Researcher: An arginine sits on a loop beside a patch of helices in our target, the Tsr0427 protein from Cyanophyceae. The binder is an antibody Fv.

Target sequence: MISKCFDDGPANVILDLSKIEFIDSSGLGILVQLAKKAQERQGQLQIVTNPRVTQTVKLVRLENFLSLQPDLATAIAKISGESPSQ

Starting design: VH: QVQLVQSGAEVKKPGSSVKVSCKASGYTFTSYYMHWVRQAPGQGLEWMGWIDPEDGETQYNEKFKGRVTITADKSTSTAYMELSSLRSEDTAVYYCARGAFPESYWGQGTTVTVSS VL: DIQMTQSPSSLSASVGDRVTITCKASQNIGSLLAWYQQKPGKAPKSLISSFSYLASGVPSRFSGSGSGTDFTLTISSLQPEDFATYFCQQQSGLSDTFGQGTKVEIK

Structure prediction before any mutation:
């Protein structure tokens, strides 16, 4: 699991969960806590995910509360406000 | 504001089918699962299934095995639930609900009465 | 499937009373449990989401607690608008299940 602070402004965090085989409700609770803290500080939590983690997050209805990204480059672009395709 | 507006009440005979619609507005339709839940008179809530409107993936309550079909039309932001081979015990109010954390939004309900 | 057992099935209470409703899951669901309020003839309304998260616009007199298999909804001081039926829902599996409901009536 890799975490990055992206800039000098509000604290921004990238969590890399791409290599995790399984996430349980304790892990999901930690993600919810981190997302809430980021929102309170007007920063972002970006989560690099894989198909298994994404499915778990969707099944428990968190996919629209948590910001899930397919790779690190996309997560970095979300923090900076850049479009990765343009 | 999120709104889910369902089709009107239906009276059906045993053995027939019913298809209930749920038109969504006030949010991005494809970003959220749509759930279907029913409530028989004087009874609790019974989950029927969900659809991901983005790709059409579904999951169904096994109790309804082969009788329920949930679909979505992205172009009209409308979800549908079809229940076939109706029985008198299918008499209920049928709800659509946008499933999401931290809260869900519900349609007004559609009364389906199955009687001979 | 995960069975959800609510208790009591009904209760009578007065305005100002502290009310507790319990919900028990047949297996560990972590904190993936929601609570809904339903008034006669109306659709259910979200009260408490997973991880005891209070839904938007819900008064602070409502709170949820518990994890694992045992969960409690608490209304700290019952108000006239709180007379309704309350349902829990587990959201930990491929399918959802609801408790059978608890009707809160005026004494």

Modeller: All structures and binding outcomes here are computer predictions, not measurements. H: and L: mark the binder's heavy and light chains, each numbered sequentially, and target residues have no prefix. That arginine, R61, starts out against H:H35, L:Q91 and L:D96. Each trial modifies the baseline, the best design so far.

Researcher: H:Y32 rests against N64, and H:Y33 against K58. Does the H:Y32H plus H:Y33E variant lose affinity?

Modeller: Yes, predicted affinity falls, and the starting design remains the baseline. The variant has no reliable placement. Glutamate might seem a natural partner for K58, but any attraction apparently fails to make up for losing both tyrosines.

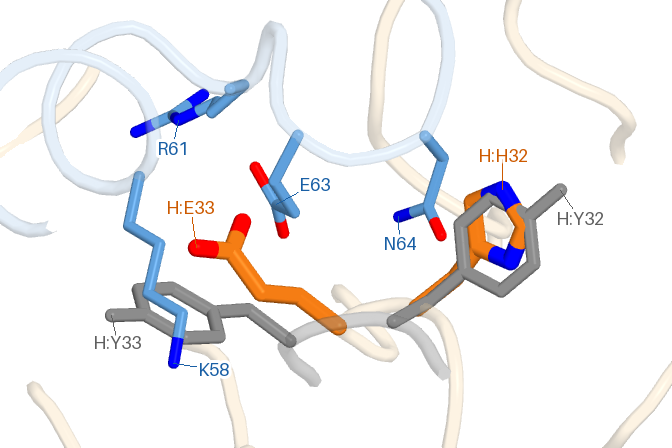
H:Y33E and H:Y32H near K58, R61, E63 and N64, with old side chains gray, new ones orange and target residues blue. Here and below, any dashes link polar atoms that lie close in one sampled model; some don't hold up in repeat predictions, and the text doesn't count them.

Researcher: H:S31 has a backbone hydrogen bond with N64, and L:Q91 leans on R61. What would you expect from H:S31D with L:Q91N?

Modeller: Expect weaker binding, so neither is kept. The new contacts are too uncertain to show whether the added charge or the shorter amide is responsible.

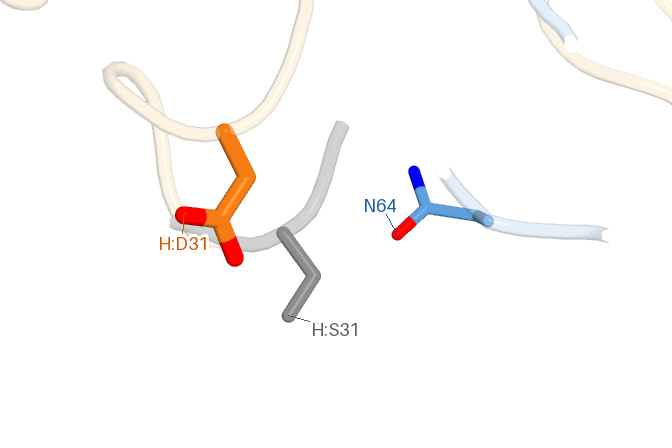
H:S31D beside target N64.

Researcher: H:D52 forms a salt bridge with K58. Would H:D52E, together with H:S31K beside N64, hurt how the binder sticks?

Modeller: No, the prediction shows no real effect, and the baseline stays. H:E52 keeps the salt bridge, H:K31 only brushes E63 and N64, and L:Y53 gains contact with V32. Either acid length seems able to reach K58.

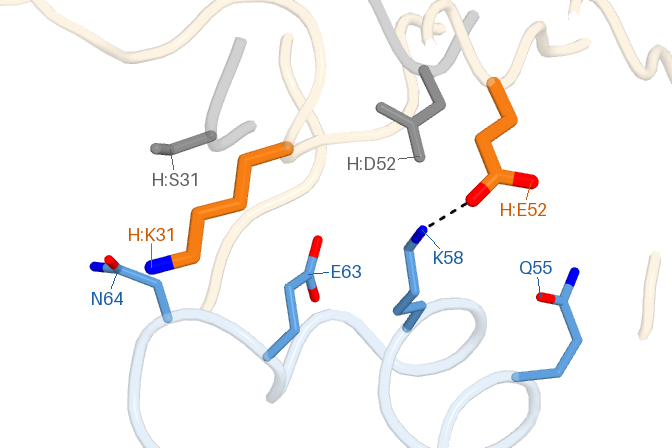
H:S31K and H:D52E with target Q55, K58, E63 and N64.

Researcher: H:A100 grazes R61, and L:Y53 lies against K36. Explain what H:A100D with L:Y53F does to binding.

Modeller: The pair enhances predicted binding and enters the baseline. L:F53 contacts V32 and F65 as well as K36, while H:D100 only skims R61 and N64. Elsewhere, H:S104 gains a hydrogen bond to R61, and H:Y33 meets L59 as L:L94 leaves it. Dropping the hydroxyl may let the ring settle onto nonpolar surface, though neither replacement is tested alone.

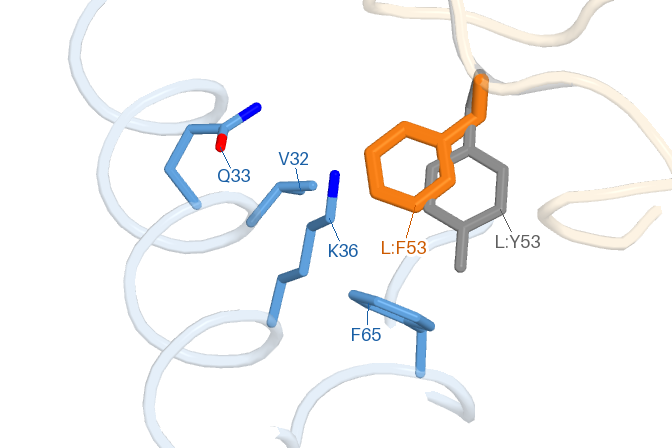
L:Y53F with target V32, Q33, K36 and F65.

Researcher: L:Q91 lies along R61, and L:G93 just reaches L59. Would L:Q91N with L:G93R hurt the binder's grip?

Modeller: Yes, the modelled grip weakens greatly, and the pair is dropped. No dependable bound arrangement emerges. Exchanging glycine for a bulky cation near R61 may be hard to accommodate in these surroundings.

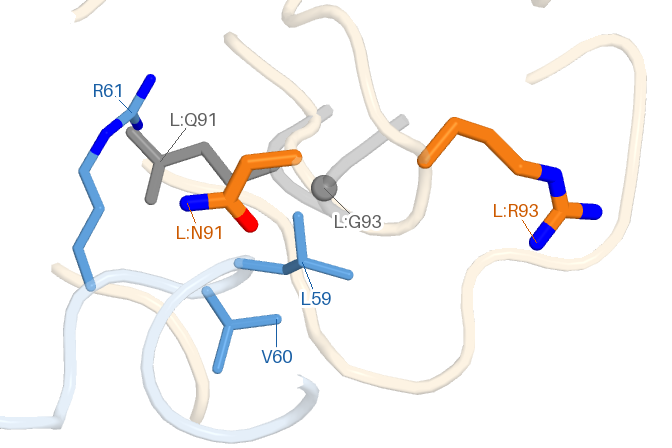
L:Q91N and L:G93R with target L59, V60 and R61.

Researcher: H:Y32 contacts N64, and H:Y33 contacts K58 and L59. R61 has a hydrogen bond with H:S104 and a salt bridge with L:D96. True or false: combining H:Y32L, H:Y33E, H:S104R and L:D96E strengthens binding.

Modeller: False; predicted binding gets far weaker, so the baseline stands. The variant cannot be placed with confidence. Both tyrosines are lost again, and H:R104 could repel R61, but these effects cannot be separated.

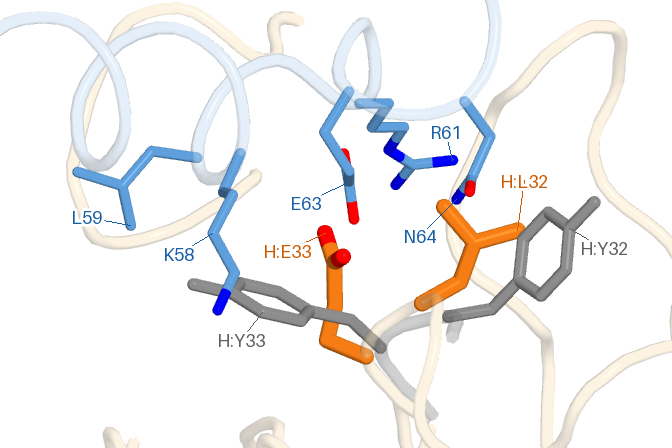
H:Y33E and H:Y32L, overlaid on the baseline pose, near K58, L59, R61, E63 and N64.

Researcher: H:H35 now only brushes R61, while L:Q91 rests against it. Does the H:H35Y plus L:Q91D variant lose affinity?

Modeller: Yes, computed affinity is lower, and neither stays. H:Y35 lies against R61 and hydrogen-bonds to it, L:D91 forms a salt bridge with it, and L:F51 reaches S25. However, H:Y33 and H:W50 lose L59, and H:S104 loses its bond to R61. The new polar contacts may not repay those losses.

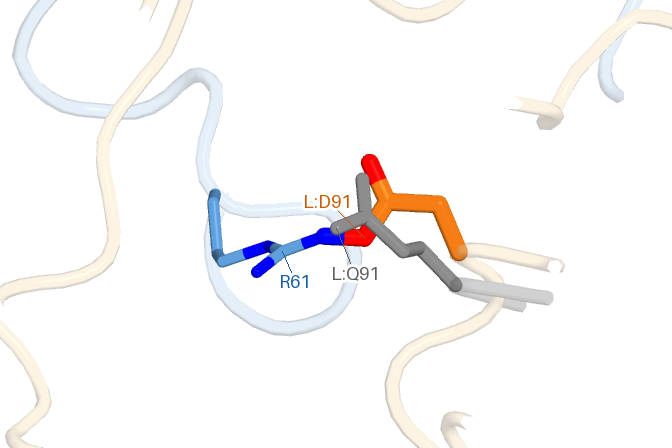
L:Q91D beside target R61.

Researcher: H:G99 grazes R61, L:S31 has a backbone hydrogen bond with S25, L:Q91 contacts R61, and L:L94 has no steady partner. What would you expect from H:G99L, L:S31G, L:Q91N and L:L94E together?

Modeller: Expect stronger binding, probably, and all four join the baseline. L:G31 keeps the backbone bond, which needs no side chain. H:L99 only skims R61, L:N91 lightly touches L59, V60 and R61, L:E94 finds no lasting partner, and H:S104 loses its bond to R61. These contacts do not explain the gain.

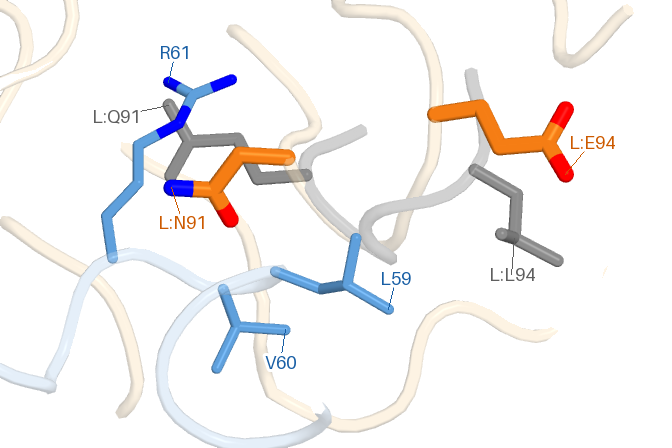
L:Q91N and L:L94E with target L59, V60 and R61.

Researcher: H:Y32 sits against N64, and L:S92 just reaches V60. Would H:Y32W with L:S92Y hurt how the binder sticks?

Modeller: Yes, it is predicted to hurt, so the pair is set aside. H:W32 still contacts N64, while L:Y92 has no consistent partner. The larger side chains seem to add bulk without useful new contact.

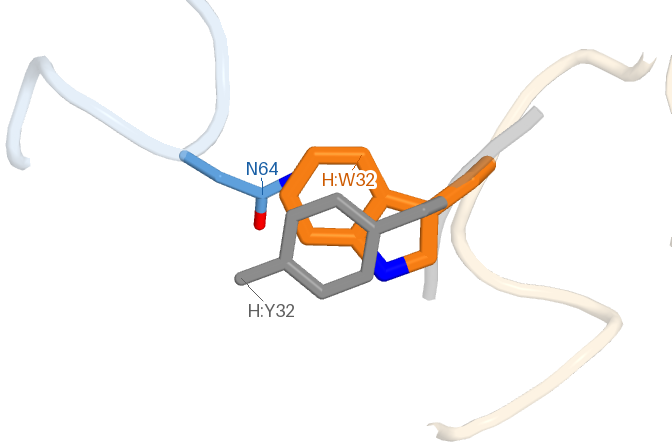
H:Y32W beside target N64.

Researcher: H:D52 now only grazes K58, and H:F101 nestles among V32, L62 and F65. Explain what H:D52W with H:F101T does to binding.

Modeller: It severely impairs modelled binding, and the baseline holds. H:T101 touches R61 and hydrogen-bonds to its backbone, but gives up the hydrophobic cluster. H:W52 lies against Q55 and K58. Hydrogen bonds appear from H:Y33 to Q55 and H:H35 to R61, and L:F51 reaches L62, while H:Y32 loses N64 and L:G31 loses its bond to S25. Small, polar threonine probably cannot cover the surface that the ring does, though the tryptophan may share the blame.

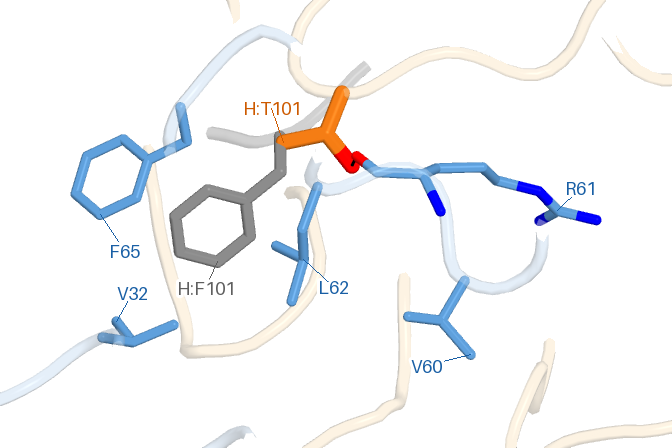
H:F101T with target V32, V60, R61, L62 and F65.

Researcher: L:G31 has its backbone bond with S25, and L:S92 skims V60. Would L:G31Y with L:S92Y hurt the binder's grip?

Modeller: Yes, the predicted grip weakens, and neither is retained. L:Y31 leans on S25 without the hydrogen bond, and L:Y92 hardly reaches V60. Losing that bond may matter, although L:S92Y is also common to this loss and an earlier one.

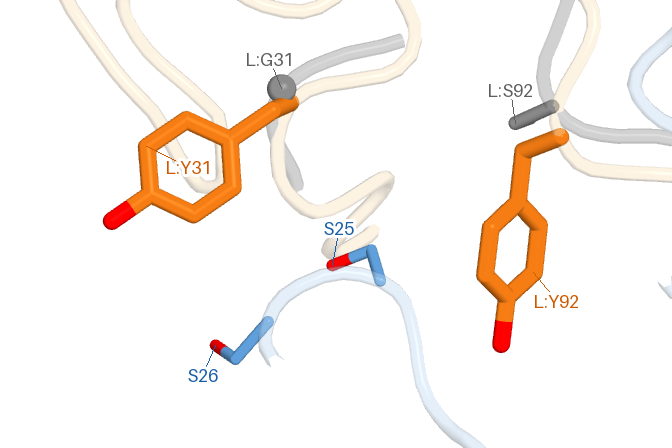
L:G31Y and L:S92Y with target S25 and S26.

Researcher: H:H35 brushes R61, and L:L32 rests on V60. True or false: H:H35T with L:L32Q strengthens binding.

Modeller: False; predicted binding is essentially unchanged, so the baseline stays. H:T35 hydrogen-bonds to R61, L:Q32 trades the V60 contact for a hydrogen bond to S25, and H:Y33 meets R61. The gains may roughly balance the lost hydrophobic contact.

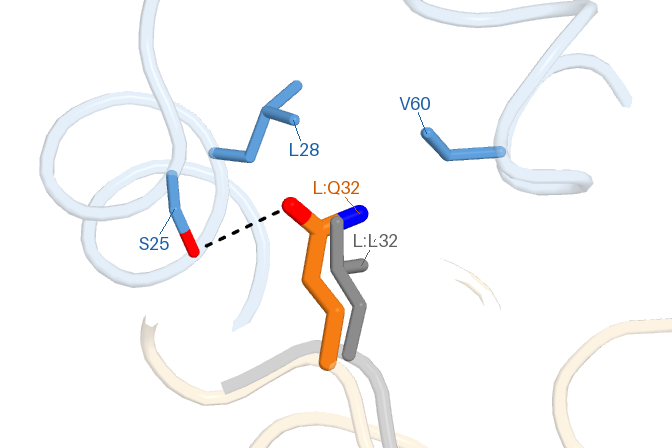
L:L32Q with target S25, L28 and V60.

Researcher: H:F101 covers V32, L62 and F65, and L:G31 bonds with S25. Does the H:F101D plus L:G31T variant lose affinity?

Modeller: Yes, predicted affinity drops sharply, and the pair is discarded. There is no trustworthy structure to inspect, but burying a carboxylate against nonpolar side chains is generally costly. Threonine may also restrict a backbone shape that glycine allows.

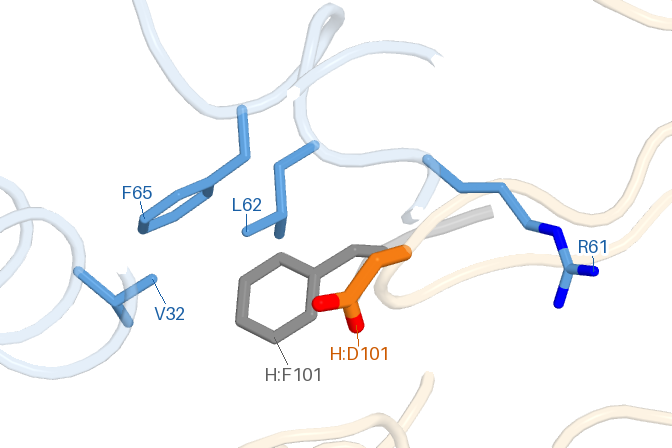
H:F101D with target V32, R61, L62 and F65.

Researcher: L:F51 lies across L28, G29 and V32, while H:H35 lightly touches R61. What would you expect from H:H35W with L:F51Y?

Modeller: Expect much weaker binding, leaving the baseline as it is. The bound geometry is unresolved. A hydroxyl may fit poorly where the ring lies close against the helix, or tryptophan may crowd R61.

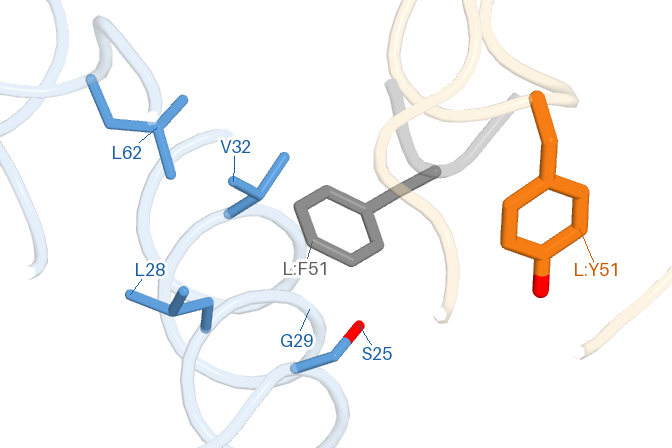
L:F51Y, overlaid on the baseline pose, with target S25, L28, G29, V32 and L62.

Researcher: L:G93 grazes L59, and L:D96 forms a salt bridge with R61. Would L:G93R with L:D96E hurt how the binder sticks?

Modeller: No, it is predicted to help, and both enter the baseline. L:E96 keeps the salt bridge. L:R93 forms another with E63, hydrogen-bonds to the backbone of K58, makes a backbone-to-backbone bond with L59, and lies against L59 and R61. L:N91 gains a backbone hydrogen bond with R61, and L:E94 meets L59.

These gains seem to outweigh putting a positive charge close to R61, perhaps because nearby acids offset it. Both replacements appear in earlier, much poorer variants, so their value probably depends on the residues around them.

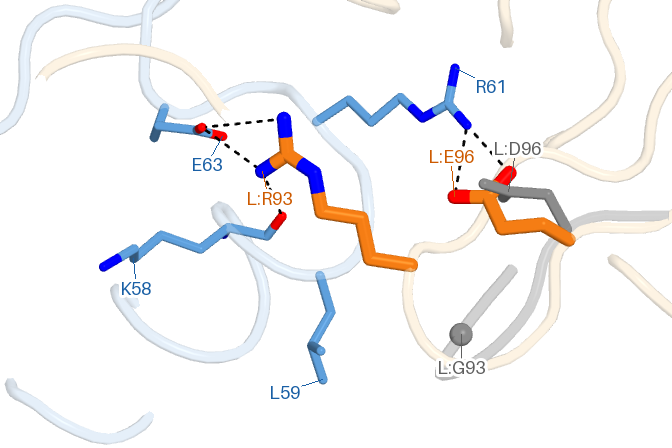
L:G93R and L:D96E with target K58, L59, R61 and E63, the previous binder overlaid on the new pose.

Researcher: L:L32 contacts V60, and L:N91 rests against R61 with that backbone bond. Explain what L:L32W with L:N91D does to binding.

Modeller: It greatly impairs computed binding, and neither is adopted. No convincing placement emerges. Tryptophan may be too large beside V60, and another acid near L:E96 may be unfavorable.

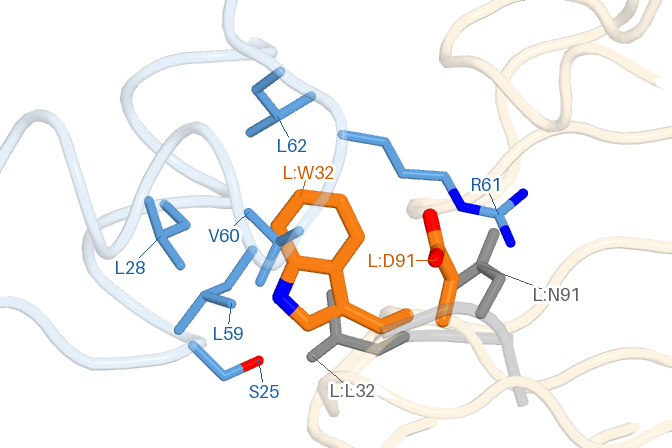
L:L32W and L:N91D, overlaid on the baseline pose, with target S25, L28 and L59 through L62.

Researcher: H:D52 skims K58, H:F101 contacts V32, R61, L62 and F65, L:N91 holds R61, and L:R93 spans K58, L59, R61 and E63. Would combining H:D52T, H:F101L, L:N91W and L:R93S hurt the binder's grip?

Modeller: Yes, the predicted grip is far weaker, and the baseline remains. The new contacts cannot be read reliably. Serine lacks arginine's reach and charge, leucine lacks the broad aromatic face, and tryptophan could crowd R61, so any of them might contribute.

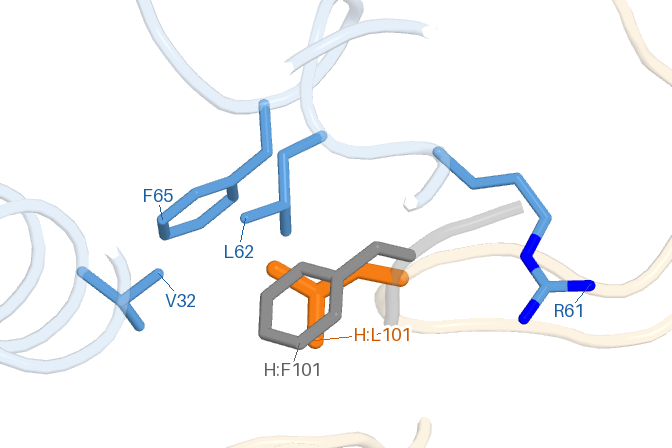
H:F101L with target V32, R61, L62 and F65.

Researcher: Which design comes out best overall?

Modeller: The one carrying H:G99L, H:A100D, L:S31G, L:Y53F, L:Q91N, L:G93R, L:L94E and L:D96E. Its predicted binding is far better than the starting design's, with moderate confidence in the modelled interface.

Its sequence: VH: QVQLVQSGAEVKKPGSSVKVSCKASGYTFTSYYMHWVRQAPGQGLEWMGWIDPEDGETQYNEKFKGRVTITADKSTSTAYMELSSLRSEDTAVYYCARLDFPESYWGQGTTVTVSS VL: DIQMTQSPSSLSASVGDRVTITCKASQNIGGLLAWYQQKPGKAPKSLISSFSFLASGVPSRFSGSGSGTDFTLTISSLQPEDFATYFCQQNSRESETFGQGTKVEIK

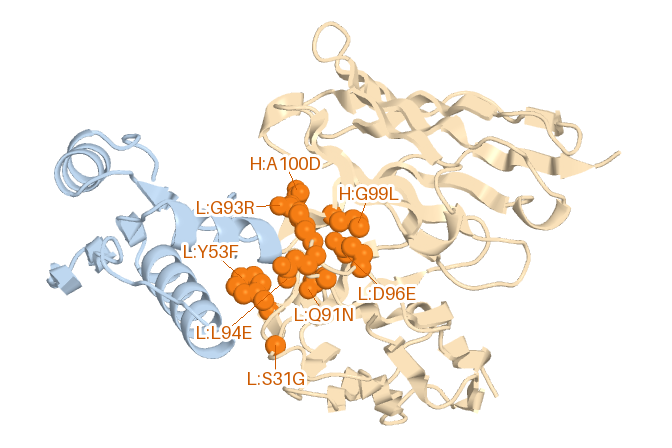
The whole final complex, with the target pale blue, the binder pale orange and side chains that differ from the start as orange spheres.

Researcher: What does this target want from a binder?

Modeller: Since replacements come in groups, individual preferences are inferences. The predictions favor phenylalanines over the hydrophobic patch around V32: H:F101 toward L62 and F65, L:F51 toward L28 and G29, and L:F53 toward K36 and F65. Beside them, L:L32 covers V60, and a small residue at L:31 keeps the backbone bond with S25.

Around R61, they favor an acid at L:96, close packing and backbone hydrogen bonds from H:L99 and L:N91, and, in that setting, the long, positive L:R93 reaching E63. They also favor keeping H:Y32 against N64, with H:Y33 beside it.

They disfavor small or charged residues in place of H:F101, and added aromatic bulk at H:35, L:31, L:32, L:91 or L:92. Extra hydrogen bonds or salt bridges tend to bring no predicted gain when hydrophobic contact is surrendered for them.